# Fitting a nanobody to a TIGR01244 family protein

The surface this nanobody covers is a patch of helices and an adjoining loop, where hydrophobic side chains lie beside charged and polar ones. It belongs to a TIGR01244 family protein from Alphaproteobacteria.

Target sequence: MADIRQVSERFWVAPQIQLQDFPQLATQGFQHIINNRPDGESPDQPTSAASAAAAQAAGMTYLHAPFVGHPTADAVRAVLNASGKTLAYCRSGTRSVTAWAMSEASQGEEAQFIVEAASDAGYNLASMSNLLKQLGAK

Starting nanobody: QVQLVQSGGGLVQAGGSLRLSCAASVRMSSIIIIGWYRQAPGKQRELVADIFKGGLTMYADSGKGRFTISRDNAKNTVYLQMNRLKPEDTAVYYCHALVKLGTKFDAWGQGTQVTVSS

All structures and outcomes here are computed rather than measured, with each effect drawn from a comparison of predicted interfaces. Every design mutates the incumbent, the best design so far. Numbering is sequential along each chain, and residues belong to the binder unless marked as the target's.

## G54S

Problem: What happens when G54 in CDR2 becomes serine?

Solution: The model finds binding less likely, and the starting design stays. G54 makes a backbone-to-backbone hydrogen bond with target L135, whereas the mutant cannot be placed reliably. In this pose, the turn may depend on glycine's flexibility.

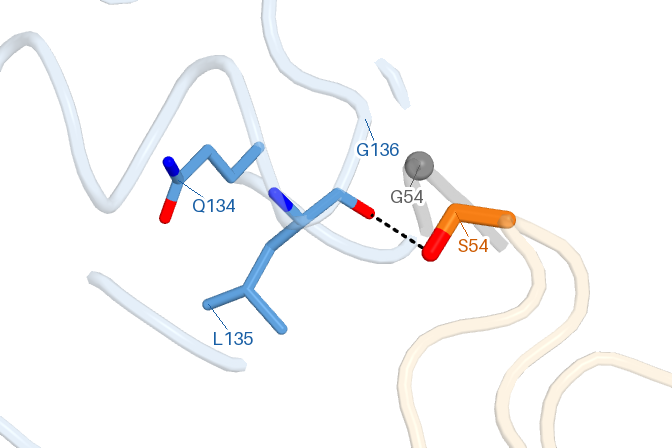
G54S beside target Q134 and L135, with the old residue gray, the new one orange and the target's residues blue. Only one of the repeated predictions is pictured each time, with dashes for its possible hydrogen bonds; the discussion ignores those that don't recur across predictions.

## L98P

Problem: How does proline fare in place of L98 in CDR3?

Solution: Predicted binding becomes less likely, so leucine stays. L98 rests against target L80, and with proline no dependable pose emerges. Proline shortens the hydrophobic reach and constrains the backbone, either of which could be responsible.

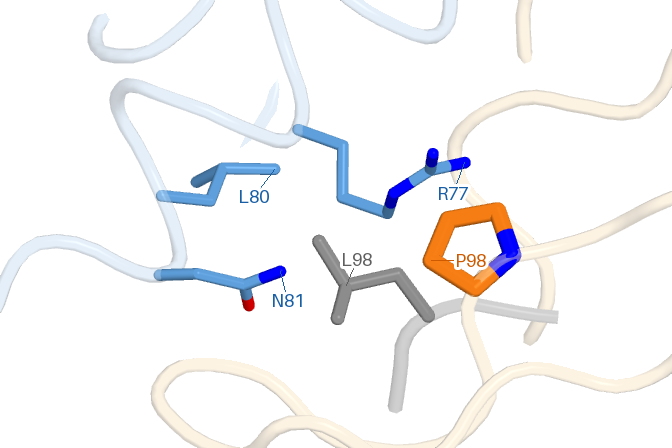
L98P beside target R77, L80 and N81.

## D106N

Problem: D106N turns a CDR3 acid into an amide. What follows?

Solution: This design is far more likely to bind, by the model, and becomes the incumbent. D106 only grazes target N81, while N106 hydrogen-bonds to it, perhaps because an amide can donate as well as accept. Elsewhere, F52 gains contact with target S106 and M58 with target A73, while K104 stops packing against target L80.

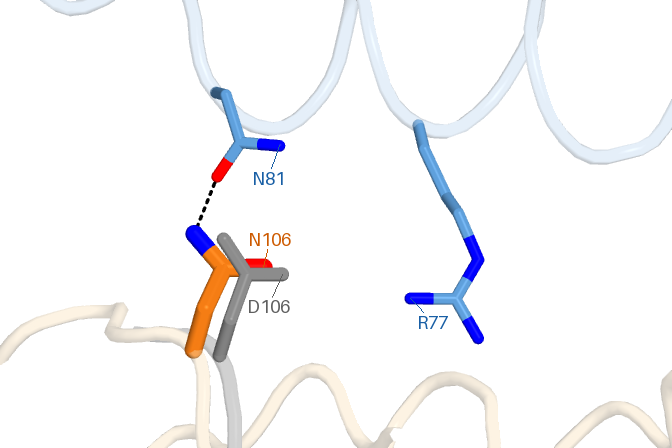
D106N beside target R77 and N81.

## I33A, G54S and M58N

Problem: What comes of combining I33A in CDR1 with G54S and M58N in CDR2?

Solution: The model rates binding more likely, and all three mutations carry forward. I33 lay against target R77, while A33 just brushes target A73. S54 trades glycine's backbone bond for packing against target Q134 and L135. N58 keeps methionine's contact with target T72, loses target A73 and M102, and hydrogen-bonds to the backbone of target P71.

The pose also shifts. Among other changes, D50 exchanges its salt bridge to target R77 for a bond to the backbone of target A73, and F52 reaches target T72 and M102. No single mutation can take the credit, though the shift may explain why serine is now tolerated.

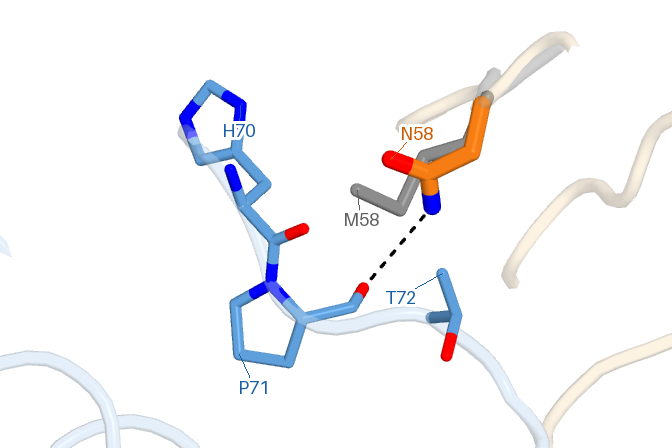
M58N beside target H70, P71 and T72, with the old binder laid onto the new pose.

## A33R, K53R and L98I

Problem: A33R, K53R and L98I alter all three CDRs. With what result?

Solution: Binding is far less likely in the prediction, and the incumbent stands. Beforehand, A33 sits at the edge of target A73, K53 touches target L135, and L98 covers target V76, R77 and L80. The mutant has no trustworthy pose. A bulky cation at 33, near target R77, is a plausible but unisolated cause.

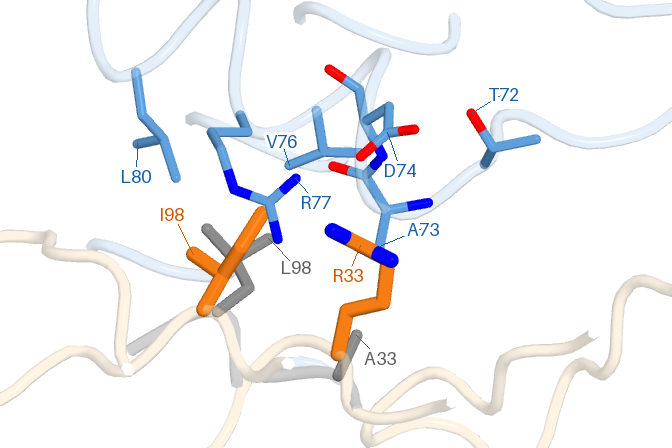
L98I and A33R near target A73, R77 and L80, with the variant laid onto the earlier pose.

## H96E and N106D

Problem: H96E and N106D put two acids into CDR3. How does the design compare?

Solution: It is more likely to bind, by the model, and takes over as incumbent. H96 hydrogen-bonded to target R77, and E96 forms a salt bridge with it, which plausibly outweighs the nearby like charge of target D74. D106 has no stable contact, but N106 was by now only skimming target R77 and N81, so the reversal may cost little.

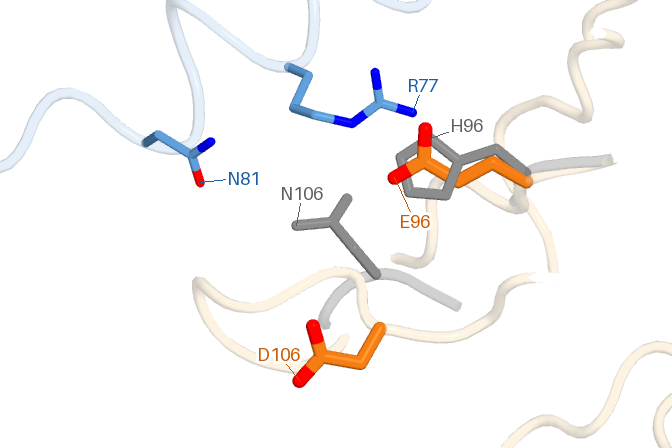
H96E and N106D beside target R77 and N81.

## F52L and F105M

Problem: What if two aromatic rings give way, through F52L in CDR2 and F105M in CDR3?

Solution: The modelled chance of binding falls, and both rings stay. F52 spans target P71, T72, A73, V76, M102 and L135, of which leucine keeps only L135. M105 loses phenylalanine's contact with target R77. Reduced packing at either site could explain the drop.

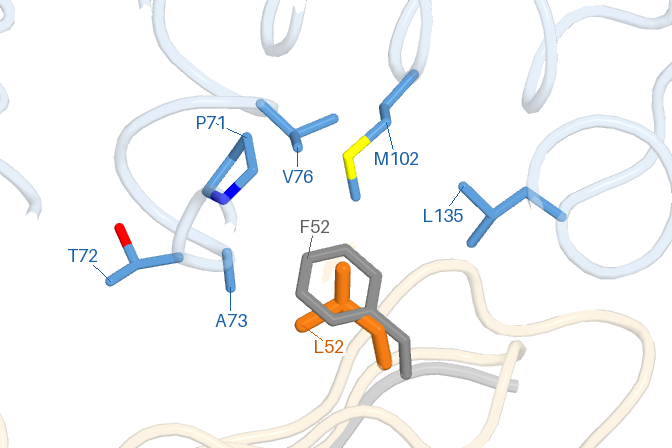
F52L among target P71, V76, M102 and L135.

## F52Y and N58S

Problem: F52Y and N58S each bring a hydroxyl to CDR2. What is the effect?

Solution: The pair makes predicted binding far less likely and is dropped. No reliable pose replaces the one in which F52 packs broadly and N58 bonds to the backbone of target P71. Tyrosine's hydroxyl may fit poorly in a largely nonpolar site, and serine may be too short for that bond.

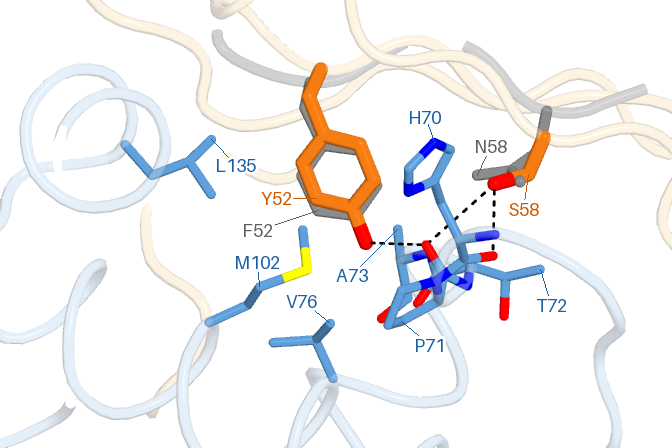
F52Y and N58S near target P71, T72 and M102.

## F52L, L56Y and F105W

Problem: How does F52L fare alongside two enlargements, L56Y and F105W?

Solution: By the model, this design is far less likely to bind, so the incumbent holds. L52 retains only target M102. Y56 touches target H70 and L131 just as leucine did, while W105 leaves target R77 for target L80 and Q107. S54 also loses target L135. Larger rings elsewhere apparently cannot replace the one at 52, and may carry their own cost.

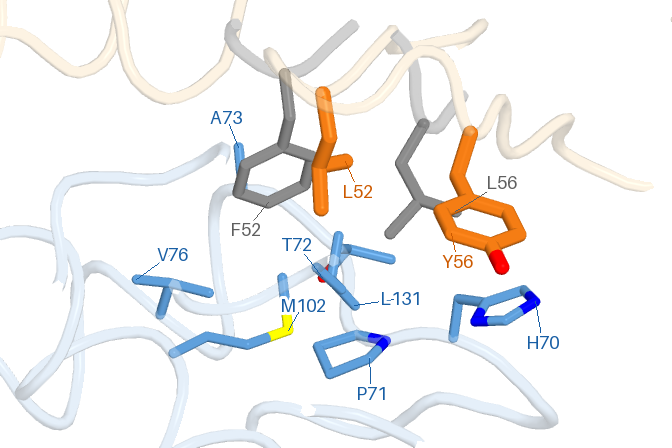
F52L and L56Y near target H70, M102 and L131.

## D50Q, K53I and T103Q

Problem: D50Q and K53I remove charges from CDR2, and T103Q lengthens a CDR3 side chain. What results?

Solution: Binding is computed to be less likely, and none is kept. Q50 preserves the bond to the backbone of target A73, and I53 still meets target L135. Q103 loses a marginal contact with target N81, and N58 stops packing against target T72, though E96 no longer lies close to target D74. These modest changes do not clearly explain the result.

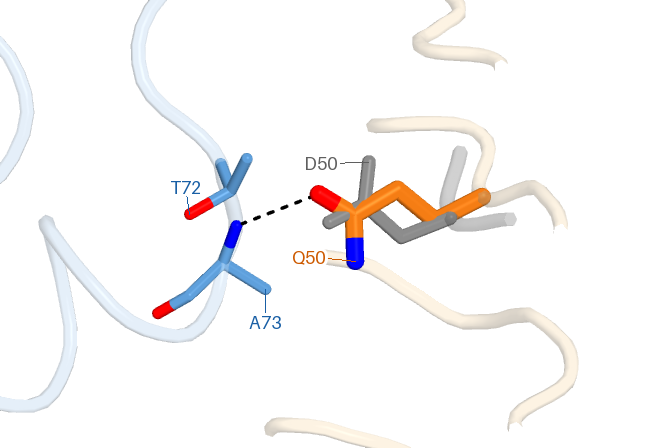
D50Q beside target T72 and A73.

## F52G, N58E and K100R

Problem: Where do F52G and N58E in CDR2, with K100R in CDR3, leave the design?

Solution: They leave it far less likely to bind in the model, and are discarded. The incumbent has the F52 packing, the N58 bond to target P71 and K100 against target Q107, but the mutant finds no convincing placement. Removing the ring at 52 is a likely contributor, though the three effects cannot be separated.

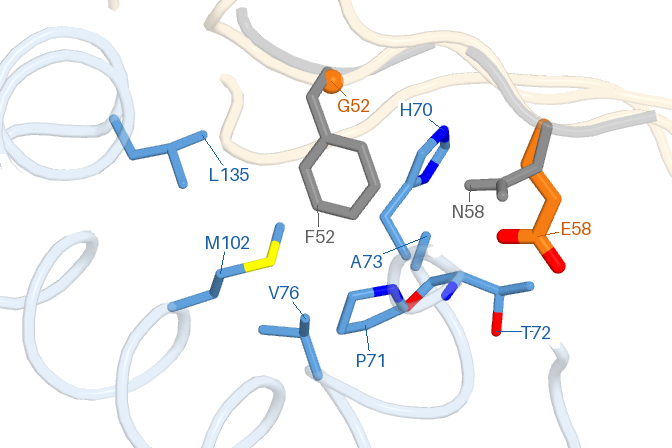
F52G and N58E near target P71, V76 and M102, with the variant laid onto the earlier pose.

## K100H

Problem: What does histidine do in place of K100 in CDR3?

Solution: The predicted likelihood of binding is about the same, and lysine stays. Packing against target Q107 gives way to a hydrogen bond with the backbone of target S106, apparently an even trade.

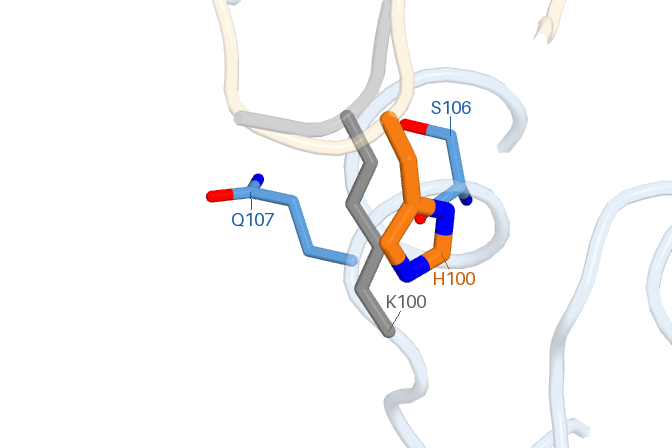
K100H beside target S106 and Q107.

## S54R and F105Y

Problem: S54R adds a long cation to CDR2, and F105Y a hydroxyl to CDR3. How do they fare?

Solution: The model judges binding far less likely, so neither carries forward. R54 keeps target Q134 but loses target L135, as does K53. Y105 lies against target L80 instead of target R77. Arginine may pry the turn off the helix, although the change at 105 could matter as much.

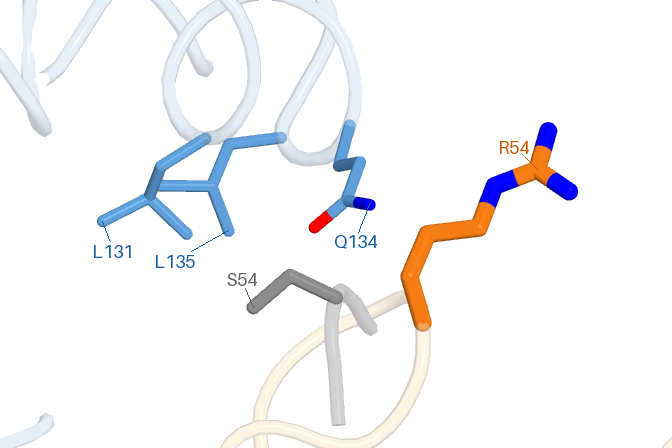
S54R beside target L131, Q134 and L135.

## S54G

Problem: What happens when S54 alone returns to glycine?

Solution: Modelled binding is about as likely as before, and the incumbent keeps serine. S54 packs against target Q134 and L135, while glycine scarcely reaches target Q134. Serine's packing therefore seems to add little, and the earlier preference for glycine appears specific to the starting context.

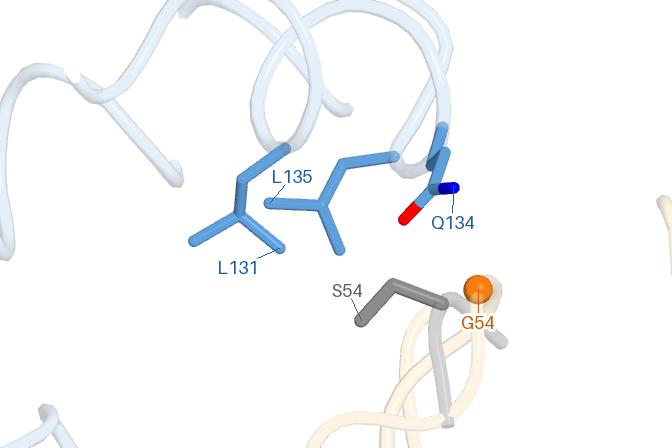
S54G beside target L131, Q134 and L135.

## D50S and F52Y

Problem: What is the effect of pairing D50S with F52Y in CDR2?

Solution: The computed odds of binding fall steeply, and the incumbent remains. D50 bonds to the backbone of target A73, which F52 also touches, and the mutant has no settled pose. Both designs containing Y52 fare this way, which casts suspicion on the hydroxyl, though neither tests it alone.

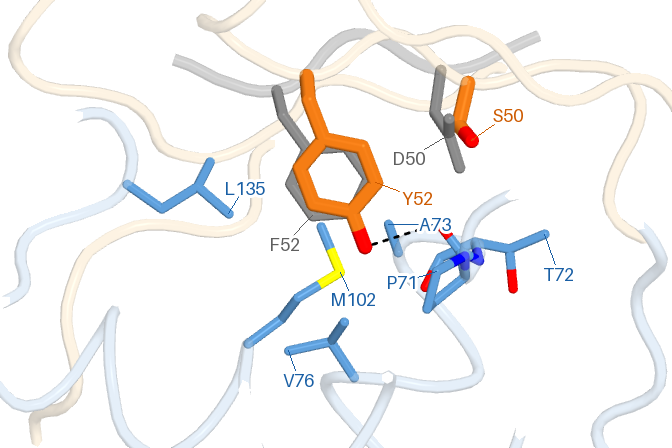
F52Y and D50S near target A73, V76 and M102.

## L56T and N58G

Problem: L56T and N58G shrink two CDR2 residues. What follows?

Solution: The design is less likely to bind, by the model, and is set aside. T56 keeps target H70 but loses target L131. G58 gives up both the bond to target P71 and the packing against target T72. Either mutation could account for the decline.

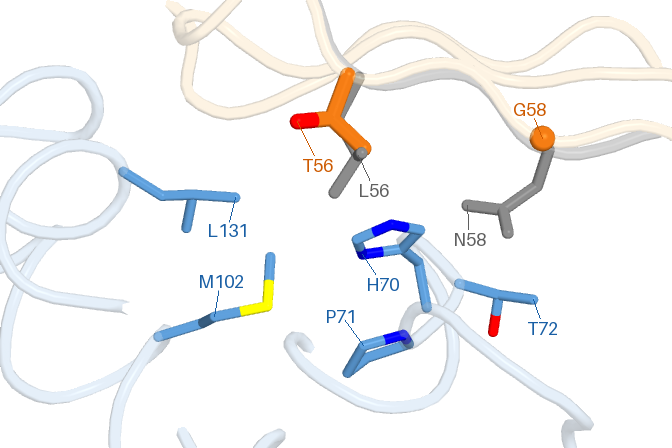
L56T and N58G near target H70, P71, T72 and L131.

## L56S and T103N

Problem: How do L56S in CDR2 and T103N in CDR3 compare with the incumbent?

Solution: The predicted chance of binding is essentially unchanged, and the incumbent stays. S56 loses target L131 but hydrogen-bonds to target H70, which F52 now also touches. N103 sheds a faint contact with target N81. Since leucine at 56 is dispensable here, N58G looks the likelier cause of the previous decline, although serine's new bond may compensate in a way threonine does not.

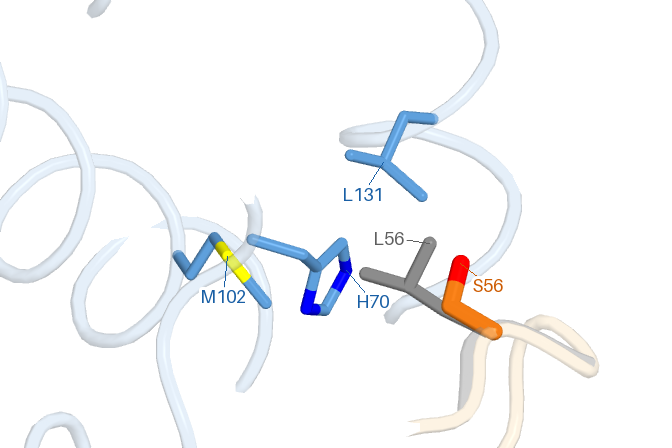
L56S beside target H70, M102 and L131.

## What this target wants from a binder

The best design overall comes from the H96E and N106D step. It differs from the start by I33A, G54S, M58N and H96E, and is predicted to be far more likely to bind.

Final nanobody: QVQLVQSGGGLVQAGGSLRLSCAASVRMSSIIAIGWYRQAPGKQRELVADIFKSGLTNYADSGKGRFTISRDNAKNTVYLQMNRLKPEDTAVYYCEALVKLGTKFDAWGQGTQVTVSS

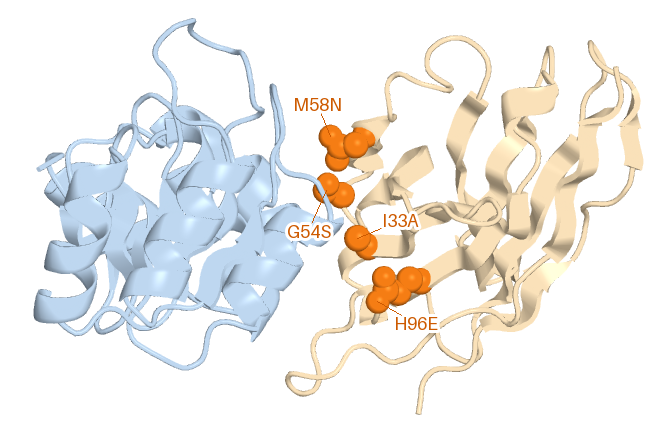
The final complex, with the target pale blue, the binder pale orange and side chains that differ from the start as orange spheres.

The predictions favor a hydrophobic center, with phenylalanine at 52 reaching from the target's P71 loop to its M102 and L135, and leucine at 98 along target V76 and L80. Around it they favor matched polar partners: N58 and D50 for the backbone of target P71 and A73, and an acid at 96 for target R77, with F105 packed alongside. Framework Y37 bonds to target D74 but is never varied.

In the final pose, the model accepts glycine or serine at 54, leucine or serine at 56, and lysine or histidine at 100. It disfavors proline at 98 and designs that replace F52 or F105, remove the amide at 58, or put arginine at 33 or 54. Apart from the proline, these warnings rest on combined mutations, so each position's share remains an inference.